User: The starting design is a nanobody against antibiotic biosynthesis monooxygenase from Bacillales. How does it sit on the target?

Target: MHIIHAHIHVKEEKRDAFLEEVKPLITGSQAEEGNITYRLYEDTEAPNQFVMLEEWVDQKAIDIHNETEHFKNFGKKAKDYFKQAPEVKVFAVTEQ

Starting nanobody: QVQLQESGGGLVQAGGSLRLSCATSTHLSHLESVAWFRQAPGKEREFVAVLYVYFNFTDYANSVKNRFTISRDNAKNTVYLQMNSLKPEDTAVYYCAARRVRGRFDDDSGEINWGQGTQVTVSS

A model of the two together, with the target as the first chain:
């Protein structure tokens, strides 16, 4: 299993547009066969700072996700919404 | 450790175009970012362009905006730098650099890996 934390900093004036445009990304990602979790959270102490918490069955599932229409469409708009480049961490989890 | 191999450098007339390639030894989804830097003789290495892989976020040095485009081909594990409207001041060795996505159990996830460089020479 792979866990992804993608930290997203959204421009204050683009918050509402980002929240609307991210919905197709979330819905489409949750429908992918290899997806376990795909959820957007916001820092309660820091408005417009979000994390996308993702869980994928394996690296192949992530590679497939990166080629989806919903991922590519959101990526085209990312510059318009983001204050800075996203910070992404990926964890390979071994089964216990 | 990511291995990087640049290609596509050469001699070109001012106003011409070149496309540089950076082939990576791993799937691009394993990378946080892939960037191009350049170093002219007697100068410090300078940033040219960067692509952040996960959201395809791109940024450019002011000196190359609207002339250079960074892009990728996931099937080939390759990042490109399309250089248009080349000028003599673009003459440099161009380096590809990549950083792995952080959060692996390997603490070296923040290390920048560099290619060997490819020479671009723009004649007037």
């Amino acid at each position: 299993m792979h866990i992804i934390h993608a930290h997203i900093h959204v421009k204050e004036e683009k918050r509402d547009a980002f929240l609307e445009e991210v919905k197709p990304l979330i819905t489409g990602s949750q429908a992918e066969e290899g997806n376990i979790t795909y959820r957007l959270y916001e820092d309660t102490e820091a408005p417009n700072q979000f994390v996308m918490l993702e869980e994928w069955v394996d690296q192949k599932a992530i590679d497939i996700h990166n080629e989806t229409e919903h991922f590519k469409n959101f990526g085209k708009k990312a510059k318009d919404y983001f204050k800075q480049a996203p910070e992404v961490k990926v964890f390979a989890v071994t089964e216990q | 450790q990511v291995q990087l191999q640049e290609s596509g450098g050469g001699l070109v007339q001012a106003g011409g175009s070149l496309r540089l390639s950076c082939a990576t030894s791993t799937h691009l989804s394993h990378l946080e970012s892939v960037a191009w830097f350049r170093q002219a003789p007697g100068k410090e290495r300078e940033f040219v362009a960067v692509l952040y892989v996960y959201f395809n976020f791109t940024d450019y040095a002011n000196s190359v905006k609207n002339r250079f485009t960074i892009s990728r081909d996931n099937a080939k594990n390759t990042v490109y730098l399309q250089m248009n409207s080349l000028k003599p001041e673009d003459t440099a060795v161009y380096y590809c650099a990549a950083r792995r996505v952080r959060g692996r159990f390997d603490d070296d996830s923040g290390e920048i890996n560099w290619g060997q460089g490819t020479q671009v020479t723009v004649s007037s």

Expert: The structures are computed, so every effect on binding is a prediction rather than a measurement. Numbering is sequential along each chain, not by an antibody scheme.

In the nanobody's CDR2 loop, Y54 lies against target A6 and V88 and hydrogen-bonds to target E54, while F55 meets target F71, F74 and F82. Binder Y52 and F57 add aromatic contacts nearby. CDR1 reaches the target helix bearing Q59 and D63, and CDR3 pairs its backbone with the target strand at V90.

User: What does the replacement Y52W do?

Expert: Binder Y52 rests against target A85. With tryptophan, the candidate ranks about level with the start, which remains the current lead. The larger ring meets the same alanine and finds no new partner.

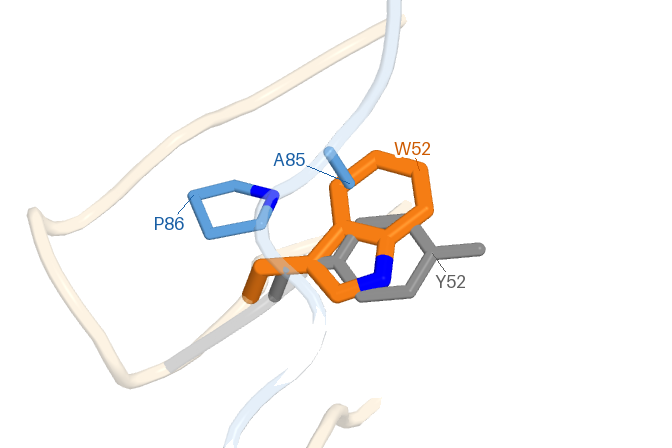
Y52W beside target A85 and P86, with the old side chain gray, the new one orange and target residues blue. Here and below, any dashes link polar atoms that lie close in one sampled model; only those that persist from model to model count as bonds in the text.

User: What about H30Y/Y54L/F55V?

Expert: Binder H30 touches target Q59, Y54 bonds to target E54, and F55 sits among the target's phenylalanines. This candidate ranks lower, and its placement is uncertain. Leucine cannot make tyrosine's hydrogen bond and valine fills less space than phenylalanine, so either loss may contribute.

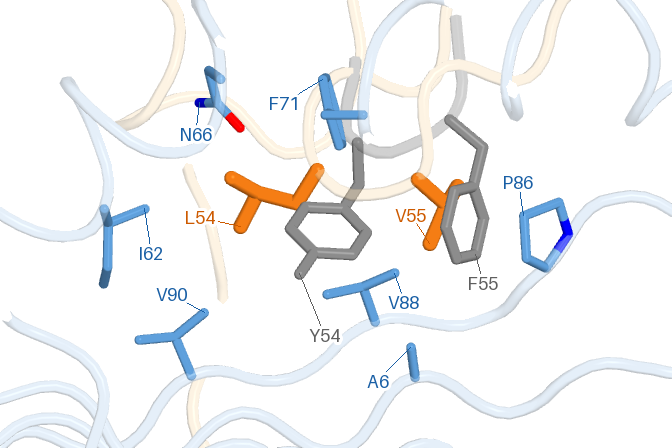
F55V and Y54L with target residues including A6, F71, P86 and V88.

User: How does H30D/F57Y/D59E/F105I fare?

Expert: Binder H30 meets target Q59, and F57 spans target K79, F82 and Q84 through P86. Binder D59 has no steady partner, and F105 only grazes target A92. The ranking is essentially unchanged, so the start stays.

Binder Y57 keeps those partners except target Q84, D30 brushes target Q59, and E59 and I105 make no lasting contact. The similar ring at 57 probably preserves most of the packing.

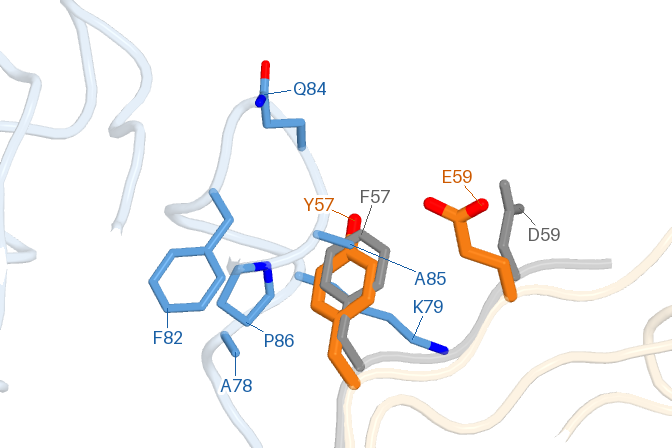
F57Y and D59E with target residues including K79, F82, A85 and P86.

User: And S29I/V101T/R102L?

Expert: Binder S29 hydrogen-bonds to target Q59 and D63, V101 lies against target K89 and V90, and R102 shares a backbone hydrogen bond with that V90. The combination ranks lower, with no reliable pose. Losing serine's bonds or making position 101 more polar could be responsible, but the effects cannot be separated.

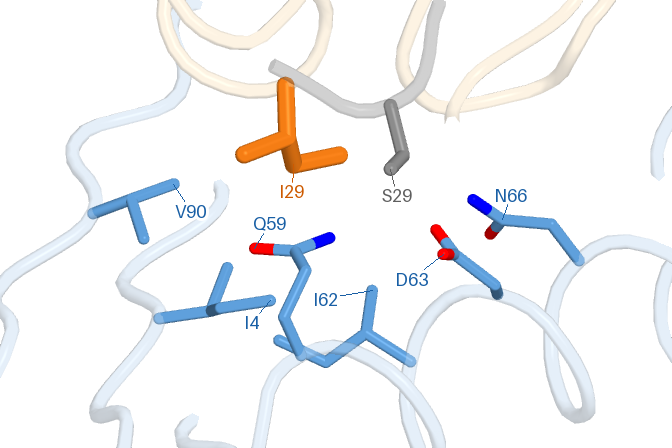
S29I with target residues including Q59, I62, D63 and V90.

User: What happens with S29D/F55N?

Expert: These replace the serine bonded to target Q59 and D63 and the ring touching target F71, F74 and F82. The candidate ranks far lower and cannot be placed with confidence. Asparagine likely suits that hydrophobic patch poorly, and aspartate may repel target D63.

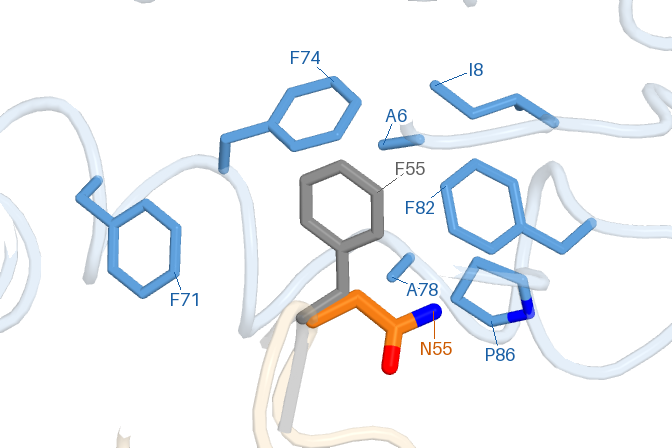
F55N laid onto the earlier design's pose, near target F71, F74, A78 and F82.

User: How about Y54D/F55Y/R102L/R104L?

Expert: Binder Y54 bonds to target E54, F55 occupies the aromatic patch, R102 pairs with target V90, and R104 has no steady contact. It ranks far lower, leaving the new contacts unresolved. Aspartate would put a negative charge near target E54, and tyrosine at 55 would add a hydroxyl to nonpolar surroundings, both plausible costs.

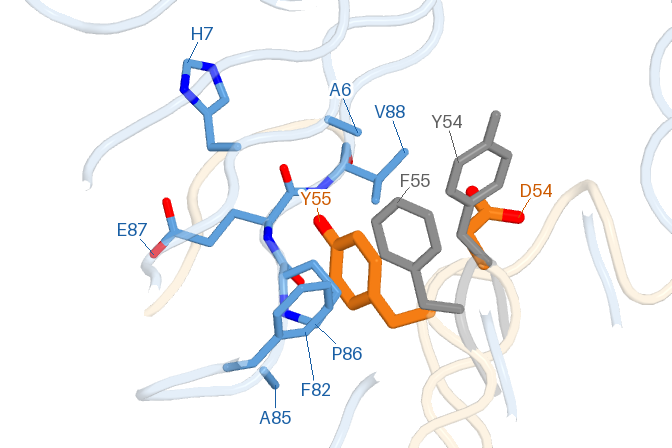
F55Y and Y54D laid onto the earlier design's pose, near target A6, F82, P86 and V88.

User: What does H30Y/E32Q/R102V do?

Expert: Binder H30 touches target Q59, E32 lacks a stable partner, and R102 makes the backbone bond to target V90. This candidate ranks higher and becomes the current lead.

Binder Q32 now hydrogen-bonds to the backbone of target P86 and V88. Its amide can donate hydrogen bonds where glutamate's carboxylate cannot, which may help, although no replacement is isolated. Binder V102 keeps the backbone bond, Y30 only skims target Q59, and F57 gains target A78.

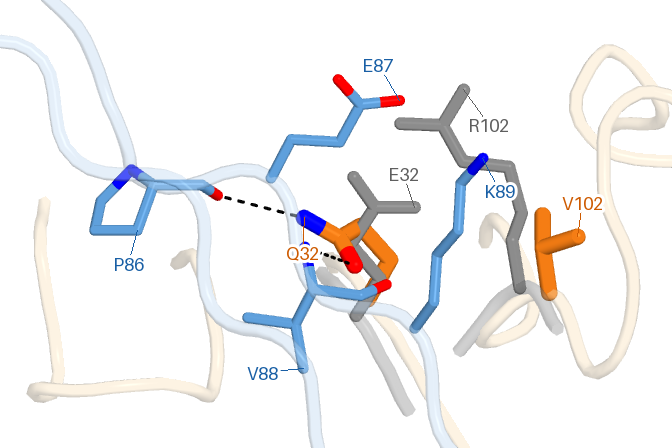
R102V and E32Q with target P86, E87, V88 and K89.

User: From that lead, what about Y54G/F55R/V101Y?

Expert: Here binder Y54 contacts target A6, E54, F71, P86 and V88, while F55 meets target L25, F71, F74, G75 and F82. Binder V101 rests on target K89 and V90. The result ranks far lower, without a dependable pose. Glycine probably leaves a cavity, and arginine would bring charge into a hydrophobic pocket.

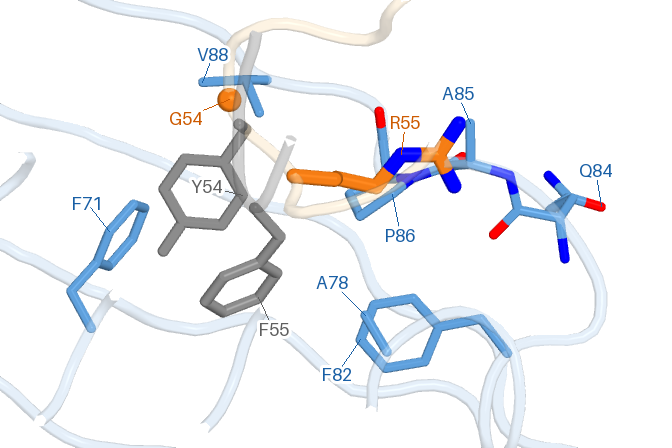
F55R and Y54G laid onto the earlier design's pose, near target F71, F82, P86 and V88.

User: And Y52E/Y54K/F57R/G103Y?

Expert: Binder Y52 touches target A85, Y54 fills the site around target A6 and V88, and F57 covers target A78, K79, F82, A85 and P86. Binder G103 grazes target V90 and F91. This also ranks far lower, and its arrangement is unclear. Trading three rings for charged side chains likely strips away nonpolar packing.

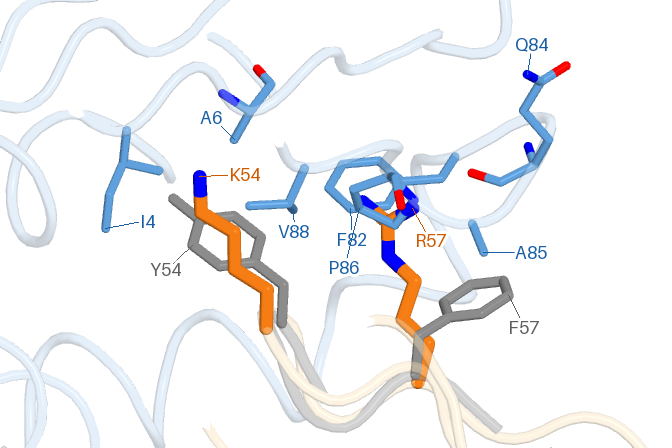
Y54K and F57R laid onto the earlier design's pose, near target A6, F82, P86 and V88.

User: What does Y52L do alone?

Expert: The tyrosine's only steady partner is target A85. With leucine, the candidate ranks far lower and has no trustworthy pose. That small contact does not explain so large a drop. Since tryptophan is tolerated, a flat ring may support the shape of CDR2.

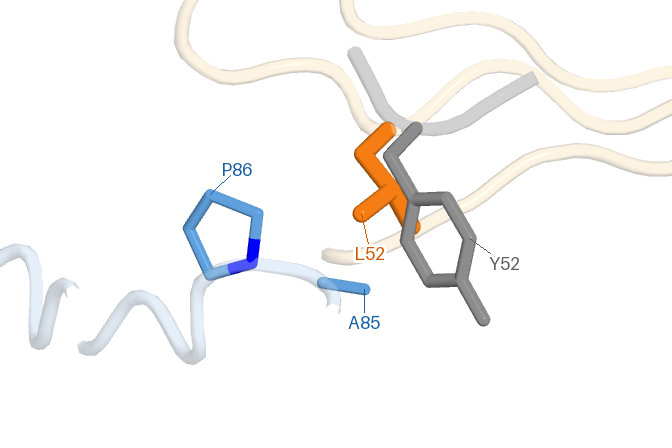
Y52L beside target A85 and P86.

User: How does H27F/Y30A/Y52S compare?

Expert: Binder H27 and Y30 lightly touch target D63 and Q59, respectively, and Y52 meets target A85. It ranks far lower than the current lead, with contacts too uncertain to read. Losing the ring at 52 is a plausible cause, given Y52L, though the CDR1 replacements may contribute.

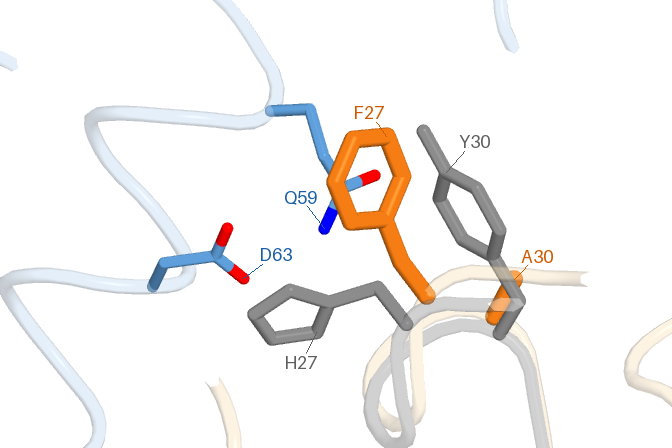
H27F and Y30A with target Q59 and D63.

User: What about Y52T/F55K/R104K?

Expert: Binder Y52 sits on target A85, F55 fills the pocket around target F71, F74 and F82, and R104 has no regular partner. Again the ranking is far lower and the pose unsettled. Removing the ring at 52 and burying a lysine at 55 are both likely penalties.

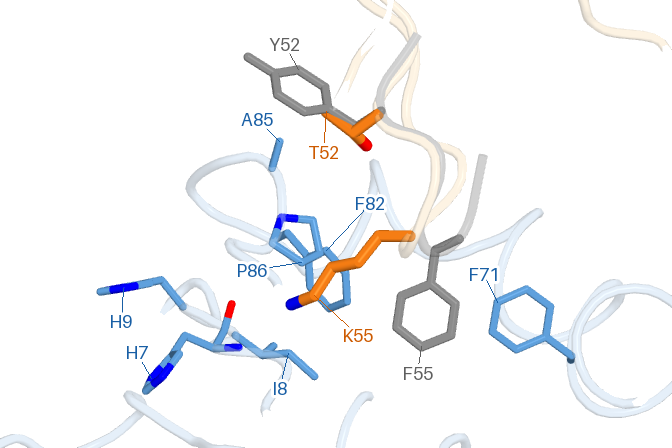
F55K and Y52T laid onto the earlier design's pose, near target I8, F71, F82 and A85.

User: What happens with S29L/F57I?

Expert: In the current lead, binder S29 hydrogen-bonds to target Q59, and F57 covers target A78, K79, F82, A85 and P86. The pair ranks higher, and both replacements carry forward.

Binder L29 nestles against target H2, Q59 and V90, while I57 keeps target A78, K79 and F82. Binder Y30 now hydrogen-bonds to target H2 and leans on target V90, and Y54 adds packing against target E54. In exchange, binder Q32 loses its bond to target P86, F55 loses target G75, and V101 loses target K89. A closer CDR1 fit may outweigh those losses. Isoleucine at 29 appears in a lower-ranking candidate, so shape or accompanying replacements probably matter too.

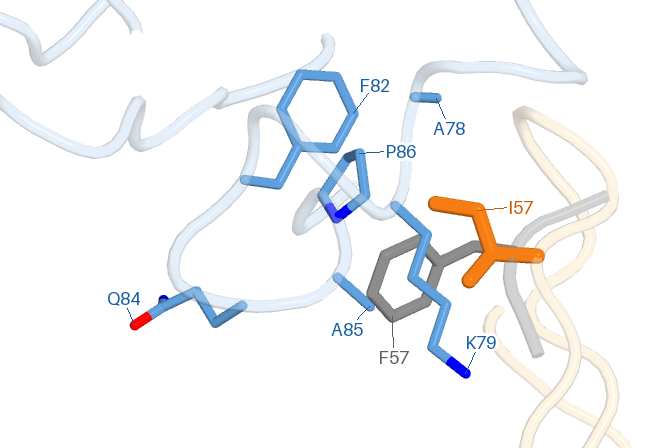
F57I with target residues including A78, K79, F82 and P86.

User: And Y30T on its own?

Expert: It replaces the tyrosine that now reaches target H2 and V90. The candidate ranks far lower. Binder T30 makes no steady contact, L29 loses target V90, and Q32 loses target V88, although V101 regains target K89. Threonine seems too short to hold this CDR1 arrangement. Aspartate at 30 is tolerated in an earlier combination, so the need for tyrosine probably depends on its newer contacts.

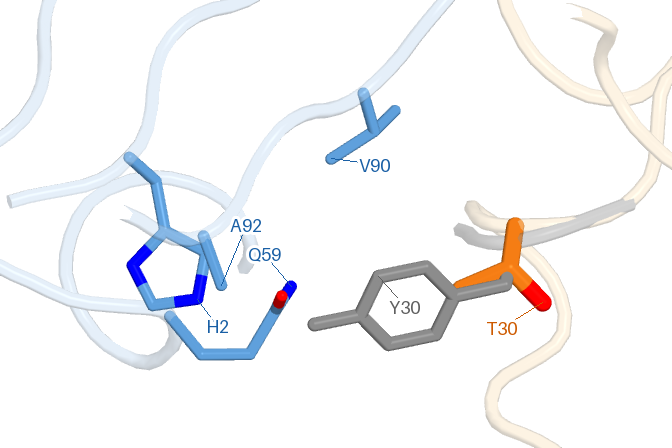
Y30T with target H2, Q59, V90 and A92.

User: What does G103T do?

Expert: Binder G103 makes only glancing contact with target V90 and F91. Threonine ranks higher, giving a new current lead. Its own contact stays faint, but binder Q32 now touches target E87, and binder R99 forms a salt bridge with that glutamate. The benefit may be indirect, with threonine restricting a flexible CDR3.

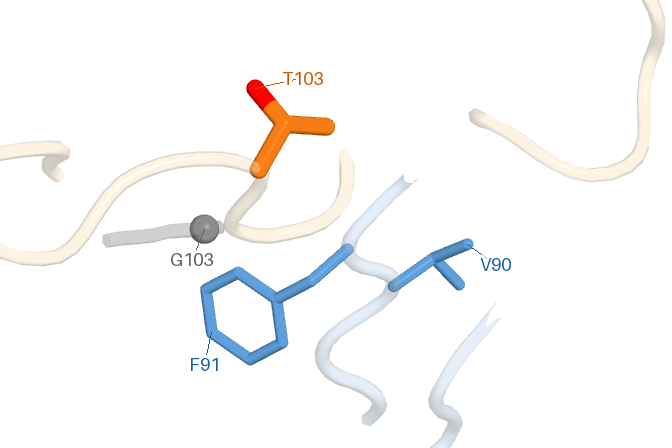
G103T beside target V90 and F91.

User: How about L31I/Y52H/N56S/R104E?

Expert: Binder L31 and N56 have no steady partners, Y52 rests on target A85, and R104 brushes target F91. This candidate ranks higher, so all four are kept.

Binder H52 still meets target A85, consistent with a ring being useful there, while I31, S56 and E104 make no lasting contact. Binder F55 regains target G75 but loses target P86, and Q32 loses target E87. These small shifts do not clearly explain the gain.

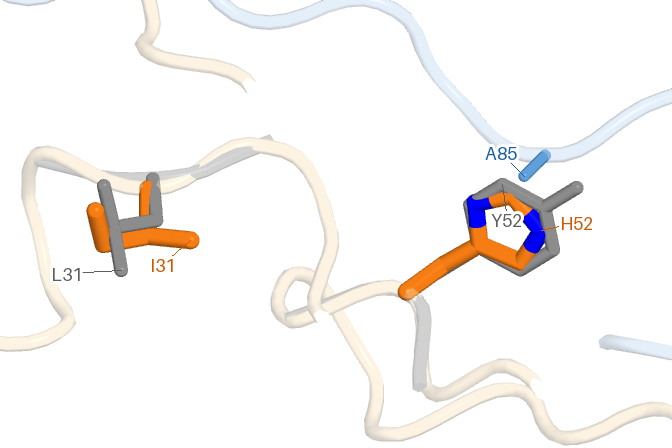
Y52H and L31I with target A85.

User: Which design ranks highest overall?

Expert: That latest candidate, which ranks far higher than the start and has a confidently predicted interface. It carries S29L/H30Y/L31I/E32Q/Y52H/N56S/F57I/R102V/G103T/R104E.

Final nanobody: QVQLQESGGGLVQAGGSLRLSCATSTHLLYIQSVAWFRQAPGKEREFVAVLHVYFSITDYANSVKNRFTISRDNAKNTVYLQMNSLKPEDTAVYYCAARRVVTEFDDDSGEINWGQGTQVTVSS

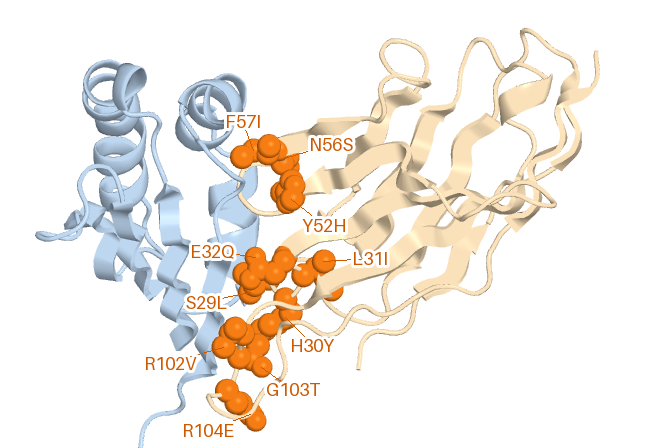
The whole final complex, with the target pale blue, the binder pale orange and side chains that differ from the start as orange spheres.

User: What does this target want from a binder?

Expert: The predictions favor an aromatic core in CDR2. Binder Y54 combines nonpolar packing with a hydrogen bond to target E54, and F55 fills the pocket lined by target L25, F71, F74 and F82. Every candidate replacing either ranks lower, though neither is changed alone. Binder position 52 appears to need a ring, whether tyrosine, tryptophan or histidine. Position 57 accepts a ring or isoleucine against target K79 and F82, and nearby binder T58 and D59 hold that lysine through a backbone hydrogen bond and a salt bridge.

In CDR1, they favor leucine at 29 against target I62 and V90, tyrosine at 30 reaching target H2, and glutamine at 32 bonding to the backbone of target V88. In CDR3, they favor valine at 101 on the target strand, a backbone bond from 102 to target V90, and threonine over glycine at 103.

For predicted binding, avoid small or charged side chains at binder positions 54 and 55, removing the ring at 52, and shortening Y30 once it engages target H2 and V90.